The antibody Fv covered a largely helical surface of a phage tail protein from Gammaproteobacteria, where a hydrophobic patch lay between arginines on one side and acidic residues on the other. Every complex described here was modeled, and every binding outcome was predicted from those models rather than measured.

Target sequence: MFEEEKTITLNKPLVLGTGDAAQTWAEITLREPNAGEIAKAQVGAATDTDITINLASAVTKVPRRAIEQLCQRDLRTVGAFFGQISDAGALEAGQS

Starting Fv: VH: QITLKESGPTLVKPTQTLTLTCTVSGFSLSFYGVHWIRQPPGKALEWLGVIYPKGGTEYNAAFMSRLTITKDNSKNQVVLTMNNMDPVDTATYYCARLRAFAFYIDYWGQGTLVTVSS VL: DIQMTQSPSSLSASVGDRVTITCKASQDIDIFVAWYQQKPGKAPKLLIYDASNRATGVPDRFSGSGYGTDFTFTISSLQPEDIATYFCQQDHTTVYTFGQGTKLEIK

Backbone model:
């Protein structure tokens, strides 16, 4: 069964800004992306990592430059969530 | 069922160009990258390169000057071209799928042995 | 390139035995090791990723651990169908590198 939503506690919090104005995320909540979000995430992406970052930003509404700060462990956890699309065969369905 | 299958010549003469085709089934090349990896007899596996869903490539620097990976999504084919073959390039060549949103290989082809000799 | 030194190169064990295979990386690769099984005449199969996570459908008897440079792969109770070559791979960098493999035989 595809997990519809997952809150991930980050090994390293994301931070934008400094001092009292800093915005911090100690966790992010992922959801299943729709087909439009998957297609848009590929636009301008040079690598598979870029696609993962784009999807995470889109579904969490966290700014991309904050998502870019994910440590590699957290990035792999995010990738594992989106990898459910592969496990459910959703990327293969109806494709040529 | 997810499969990858390597095909091409099993014998190549020195200086010739090797062309191997990886035919995939059960998944779309529009969503999955494909790696090429080889194993010389009695030696460790060597990563050659990868082609990503959008067509970008990365190559092992040791082979970069004579290696090209291309694909045709509509034919479910990824093609390895390796110029100027030498007997030291004798190996079993594998294609393998990059798991979506990940950094590791989840499925391998059976491999095809390519012998480079006169 | 990051070198992966795998040991032993071959191993013979009895059904029911605990089997341990090790890999050592030439530099710190955090947890970013995968382990593969390749049965004779068959395609390699992913067993373990990120040092300790079993891939989908992999039996509980297969496990992995490690951090930094020292990694261990274990079969807790060897089964007849586990005859294969096992190899580790680092994916910390885009230039994948592999251990030379451990050929496992049943006594």
């Amino acid at each position: 069964m595809f997990e519809e939503e997952k809150t991930i506690t980050l090994n390293k919090p994301l931070v934008l800004g400094t001092g009292d104005a800093a915005q911090t995320w100690a966790e992010i909540t992922l959801r299943e992306p729709n087909a439009g979000e998957i297609a848009k995430a590929q636009v301008g992406a040079a690598t598979d990592t870029d696609i993962t970052i784009n999807l995470a930003s889109a579904v969490t509404k966290v700014p991309r430059r904050a998502i870019e700060q994910l440590c590699q462990r957290d990035l792999r956890t995010v990738g594992a969530f989106f990898g459910q699309i592969s496990d459910a065969g959703a990327l293969e369905a109806g494709q040529s | 069922q997810i499969t990858l299958k390597e095909s091409g010549p099993t014998l190549v003469k020195p200086t010739q160009t090797l062309t191997l085709t990886c035919t995939v089934s059960g998944f779309s090349l529009s969503f999955y990258g494909v790696h090429w990896i080889r194993q010389p007899p009695g030696k460790a596996l060597e990563w050659l390169g990868v082609i990503y869903p959008k067509g970008g490539t990365e190559y092992n620097a040791a082979f970069m000057s004579r290696l090209t990976i291309t694909k045709d999504n509509s034919k479910n084919q990824v093609v390895l071209t390796m110029n100027n073959m030498d007997p030291v390039d004798t190996a079993t060549y594998y294609c393998a799928r990059l798991r979506a949103f990940a950094f590791y290989i989840d499925y391998w082809g059976q491999g095809t042995l390519v012998t480079v000799s006169s | 390139d990051i070198q992966m030194t795998q040991s032993p190169s071959s191993l013979s064990a009895s059904v029911g035995d605990r089997v341990t295979i090790t890999c050592k990386a030439s530099q710190d690769i955090d947890i970013f090791v995968a382990w593969y099984q390749q049965k004779p005449g068959k395609a390699p199969k992913l067993l373990i990723y990120d040092a300790s996570n079993r891939a989908t459908g992999v039996p509980d008897r297969f496990s992995g651990s490690g951090y930094g440079t020292d990694f261990t792969f274990t079969i807790s109770s060897l089964q007849p169908e586990d005859i294969a070559t096992y190899f580790c791979q680092q994916d910390h960098t885009t230039v994948y590198t592999f251990g030379q493999g451990t050929k496992l035989e049943i006594k």

Numbering is sequential along each chain, and residues without a VH or VL label belong to the target. Initially, VH F101 lay against L55, G79, F82 and I85, while VL D50 and VL D91 formed salt bridges with R76.

The first candidate was VH G26K in CDR-H1, where the glycine had grazed E92. It ranked level with the start, which remained the working design. The lysine reached Q95, but the pose shifted, taking VH S28 off Q95 and VH F31 off L91, apparently an even trade.

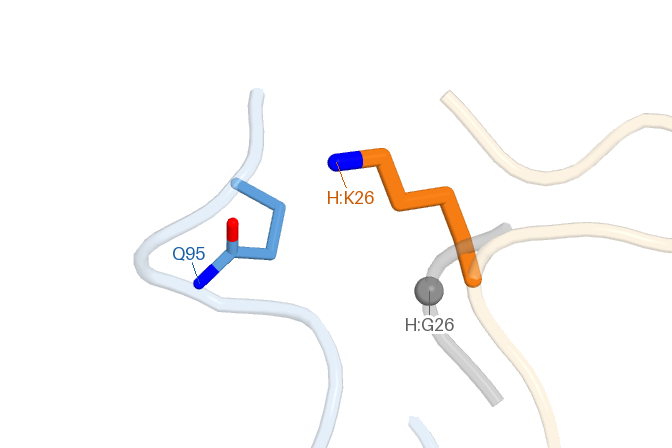
VH G26K beside Q95, with the old residue in gray, the new in orange and the target's residues in blue. In every panel, a dashed line is a polar contact in that particular model; some don't hold up in repeat predictions, and the text doesn't count them.

Next, VH Y32H and F103Q were combined with VL D30E and I31D. The tyrosine had hydrogen-bonded to S86 and E92, the phenylalanine had covered L75 and R76, and both VL residues had contacted R73. The calculation disfavored this set. No reliable pose emerged, and no single mutation could be blamed.

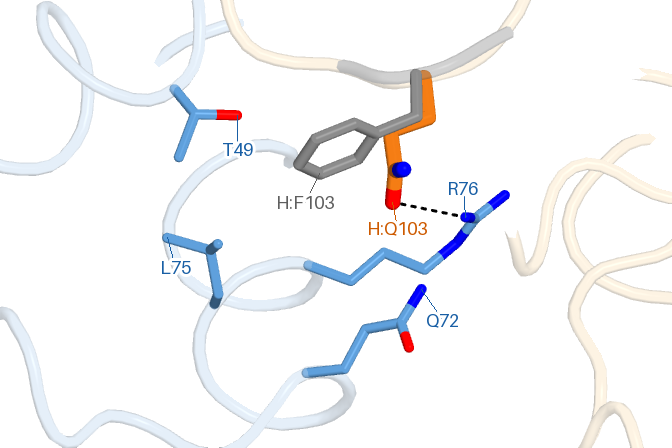
VH F103Q with T49, Q72, L75 and R76.

VH S30H replaced a CDR-H1 serine that brushed Q42. It was predicted to be harmless but was not kept. The histidine found no lasting partner, suggesting a peripheral position.

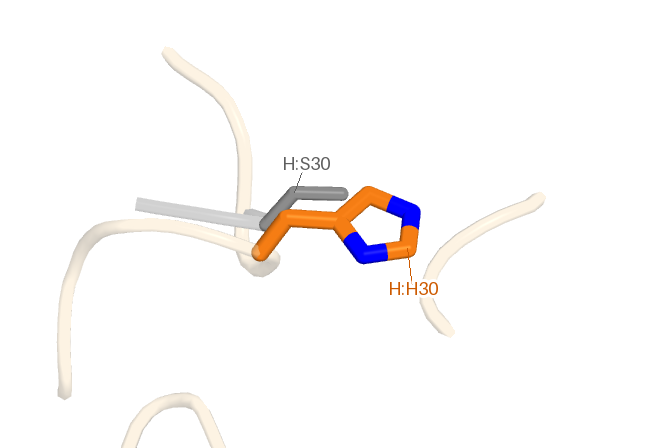
VH S30H, with no target residue near enough to draw.

VL D30P removed the CDR-L1 aspartate that formed a salt bridge with R73. It ranked lower, and its placement was uncertain. Loss of the charge was a plausible cause, perhaps compounded by proline's backbone constraint.

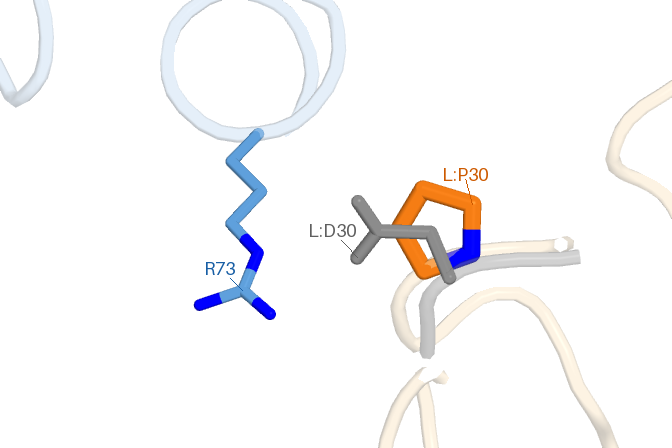
VL D30P near R73, laid onto the earlier design's pose.

VH G33S added a side chain at a CDR-H1 position with no consistent target contact. This candidate came out far ahead in the prediction and became the working design. The serine hydrogen-bonded to D48, probably giving that carboxylate a partner without crowding it.

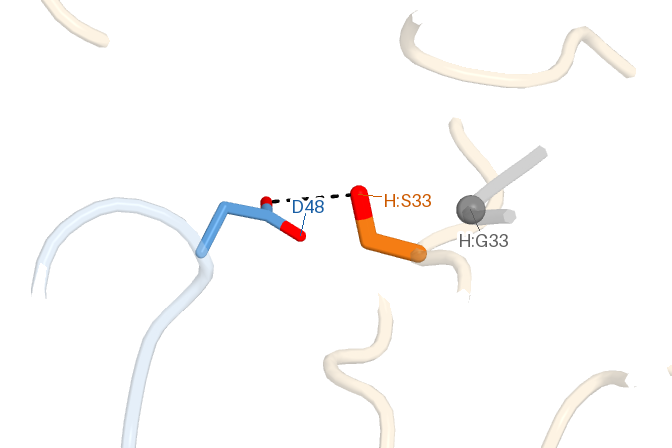
VH G33S beside D48.

VH A100S and F103S came with VL I31V and F32H. The alanine had skimmed G83, S86 and L91, and the isoleucine R73, while the phenylalanines together covered Q72, R73, L75 and R76. The candidate ranked much lower and gave no dependable pose. Losing both phenyl rings may have been responsible, though the mutations were not separated.

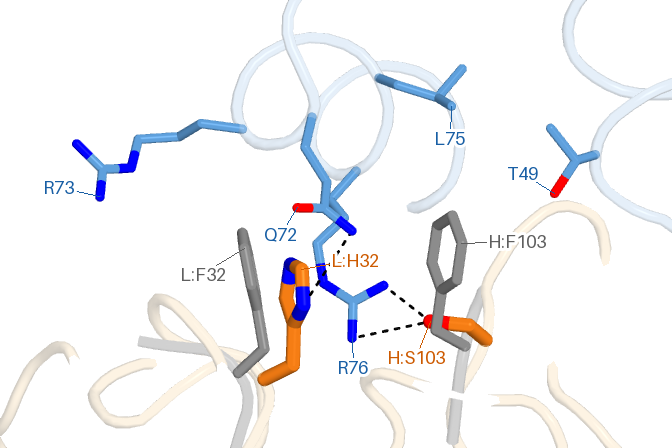
VL F32H and VH F103S around Q72, R73, L75 and R76.

In CDR-H3, VH R99K replaced an arginine that paired with D87 and hydrogen-bonded to the G83 backbone. The ranking hardly moved, and arginine stayed. Lysine preserved the salt bridge, so the charge seemed to matter more than the backbone bond.

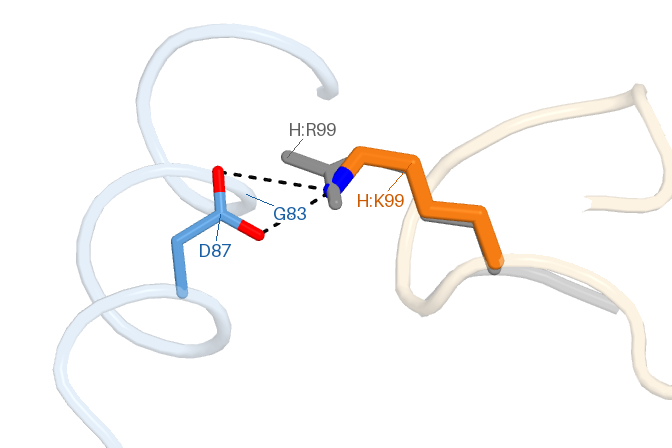
VH R99K with G83 and D87.

VH G26H returned to the glycine at the fringe of E92. The calculation showed no preference, and the working design stood. Histidine only brushed Q95, consistent with a tolerant rim position.

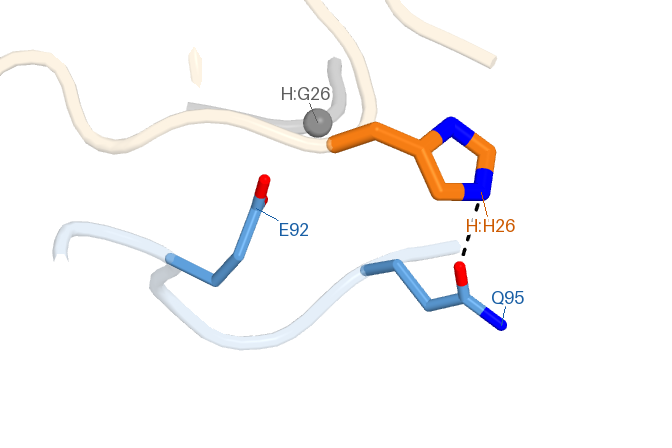
VH G26H with E92 and Q95.

VH F103D put an acid in place of the CDR-H3 ring lying over L75 and R76. It was predicted to be harmful. Aspartate formed a salt bridge with R76 but lost L75. Since R76 already had acidic partners, another probably could not repay the lost hydrophobic contact.

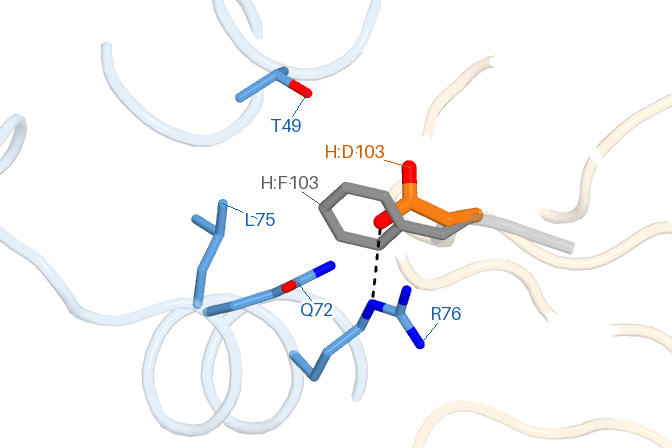
VH F103D with T49, Q72, L75 and R76.

VL D30Y exchanged the acidic partner of R73 for an aromatic ring, and came out behind in the prediction. Tyrosine rested against R73 without the salt bridge, and the VH contacts rearranged. As with proline, the missing charge was the likely cost.

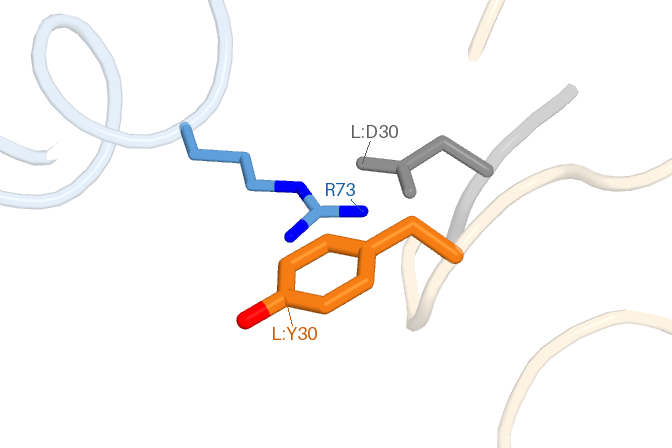
VL D30Y beside R73.

VH D106A removed a CDR-H3 acid that made no persistent contact with the target. It ranked higher and was carried forward. Alanine made none either, but the VH S33 backbone now bonded to D48, VH P53 met T47 and VH K54 met G44, while some packing against D48 and L91 disappeared. Relief of repulsion from E92 was possible, though direct contacts did not explain the gain.

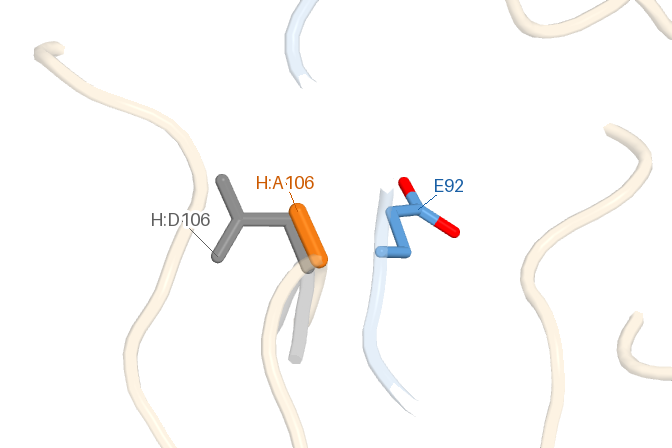
VH D106A with E92.

Another candidate combined VH S30T, F31H, S33A and P53L. The first two positions had touched Q42 and I51, with the phenylalanine also reaching I38; VH S33 had bonded to D48, and the proline had met T47 and D48. It ranked about the same and was set aside. In a shifted pose, alanine lost the bonds to D48, while histidine bonded to Q42 and leucine reached I51. Gains and losses may have canceled.

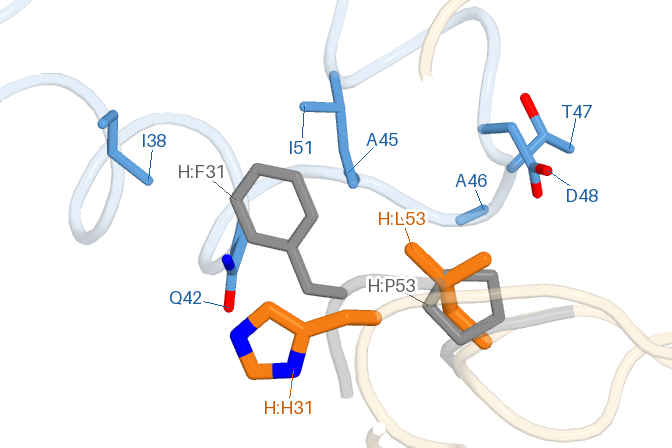
VH P53L and F31H with I38, Q42, A45 through D48, and I51.

VH S33M lengthened the residue that held D48 through both side chain and backbone. The calculation strongly disfavored it. Methionine lay against T47 instead, and CDR-H2 lost contacts with A46 and T47, suggesting too much bulk as well as forfeited hydrogen bonds.

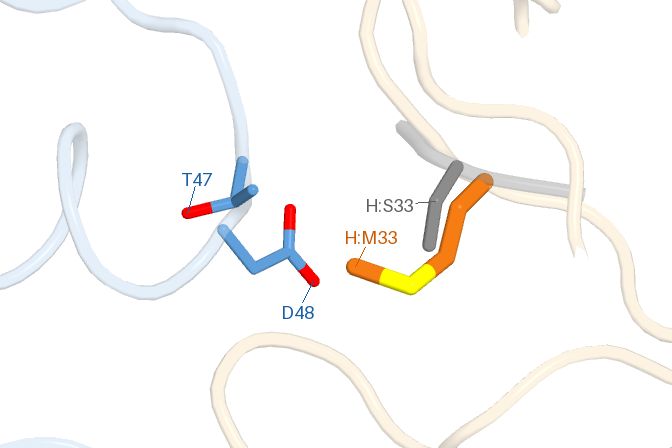
VH S33M with T47 and D48.

VH S33Y, F103Y, A106N and Y107W were then tried together. The serine had engaged D48 and the phenylalanine L75 and R76; the alanine had no regular partner, and the tyrosine grazed D87. This candidate fell far behind in the prediction, with no trustworthy pose. Bulk at VH 33 was a reasonable suspect, given the methionine result, but was not isolated here.

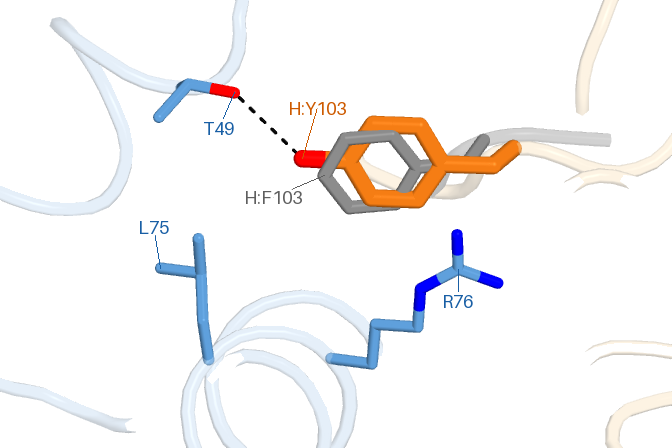
VH F103Y with T49, L75 and R76.

VH F31V, Y32L and Y52H were joined by VL F32S. VH F31 had contacted I38, Q42 and I51, VH Y32 had skimmed D48 and S86, VH Y52 had met T47, and VL F32 had spanned Q72, R73 and R76. The set ranked far lower. Valine retained only Q42, and serine hydrogen-bonded to Q72 and R76 in place of the ring's packing. The combined loss of aromatic surface probably outweighed those bonds.

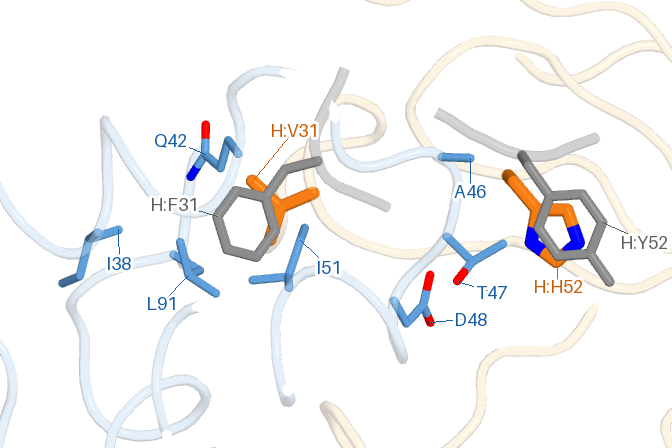
VH F31V and Y52H with target residues including I38, Q42, T47 and I51.

VH F31Y, Y32H, P53L and R99K changed the same CDR-H1 aromatics, the proline against T47 and D48, and the arginine then resting on D87. The calculation favored this candidate, making it the working design. Tyrosine kept only Q42, histidine grazed D48, and lysine formed a salt bridge with D87. Leucine contacted A45 through D48 and I51, and its backbone hydrogen-bonded to that of A46. That broader fit was a plausible contributor, but leucine had also appeared in a neutral set, so the credit belonged to the combination.

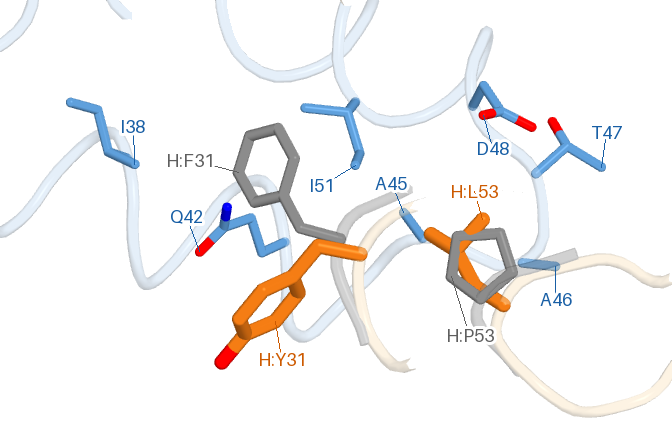
VH P53L and F31Y with I38, Q42, A45 through D48, and I51.

VL F32E substituted an acid for the CDR-L1 ring across Q72, R73 and R76. It ranked lower. Glutamate paired with R76 but left R73, and VL H92 lost its hydrogen bond to Q72. Again, added charge seemed a poor substitute for a flat ring along these long side chains.

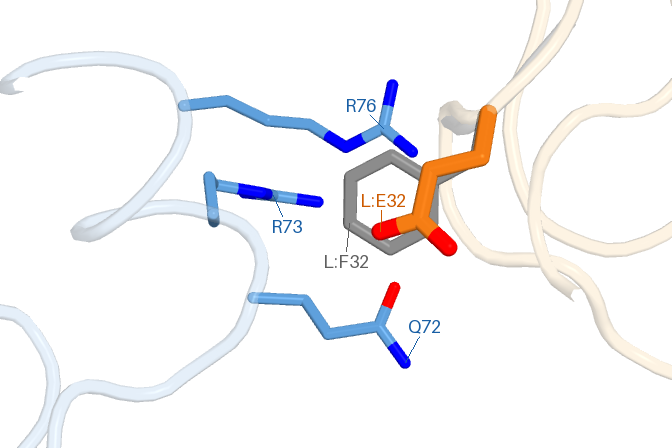
VL F32E with Q72, R73 and R76.

The best design overall carried VH F31Y, Y32H, G33S, P53L, R99K and D106A, with VL unchanged. It ranked far higher than the start, and its interface was predicted with confidence.

Final Fv: VH: QITLKESGPTLVKPTQTLTLTCTVSGFSLSYHSVHWIRQPPGKALEWLGVIYLKGGTEYNAAFMSRLTITKDNSKNQVVLTMNNMDPVDTATYYCARLKAFAFYIAYWGQGTLVTVSS VL: DIQMTQSPSSLSASVGDRVTITCKASQDIDIFVAWYQQKPGKAPKLLIYDASNRATGVPDRFSGSGYGTDFTFTISSLQPEDIATYFCQQDHTTVYTFGQGTKLEIK

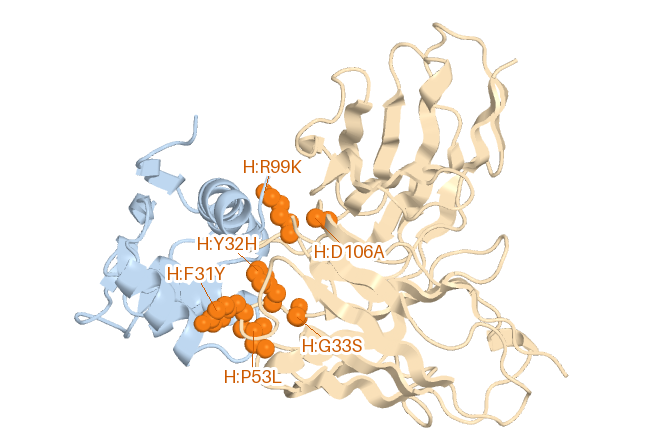
The whole final complex, with the target in pale blue, the binder in pale orange and side chains that differ from the start as orange spheres.

On the target's basic side, the predictions favored acids and aromatic rings together: aspartate at VL 30 for R73, and phenylalanines at VL 32 and VH 103 against R76 and its neighbors. VL D50 and D91 on R76, VL H92 on Q72 and VH F101 in the hydrophobic patch also carried the modeled interface, although they were never varied. On the acidic side, the predictions favored a small hydrogen-bonding serine at VH 33 for D48, either lysine or arginine at VH 99 for D87, and alanine over aspartate at VH 106. Leucine at VH 53, against the A45 to T47 loop, was favored only as part of a combination, and the mutations at VH 26 and 30 offered little. The changes to avoid, by these calculations, were adding bulk at VH 33, removing the charge at VL 30, and trading either phenylalanine beside R76 for a polar or acidic residue, even one that made a new salt bridge.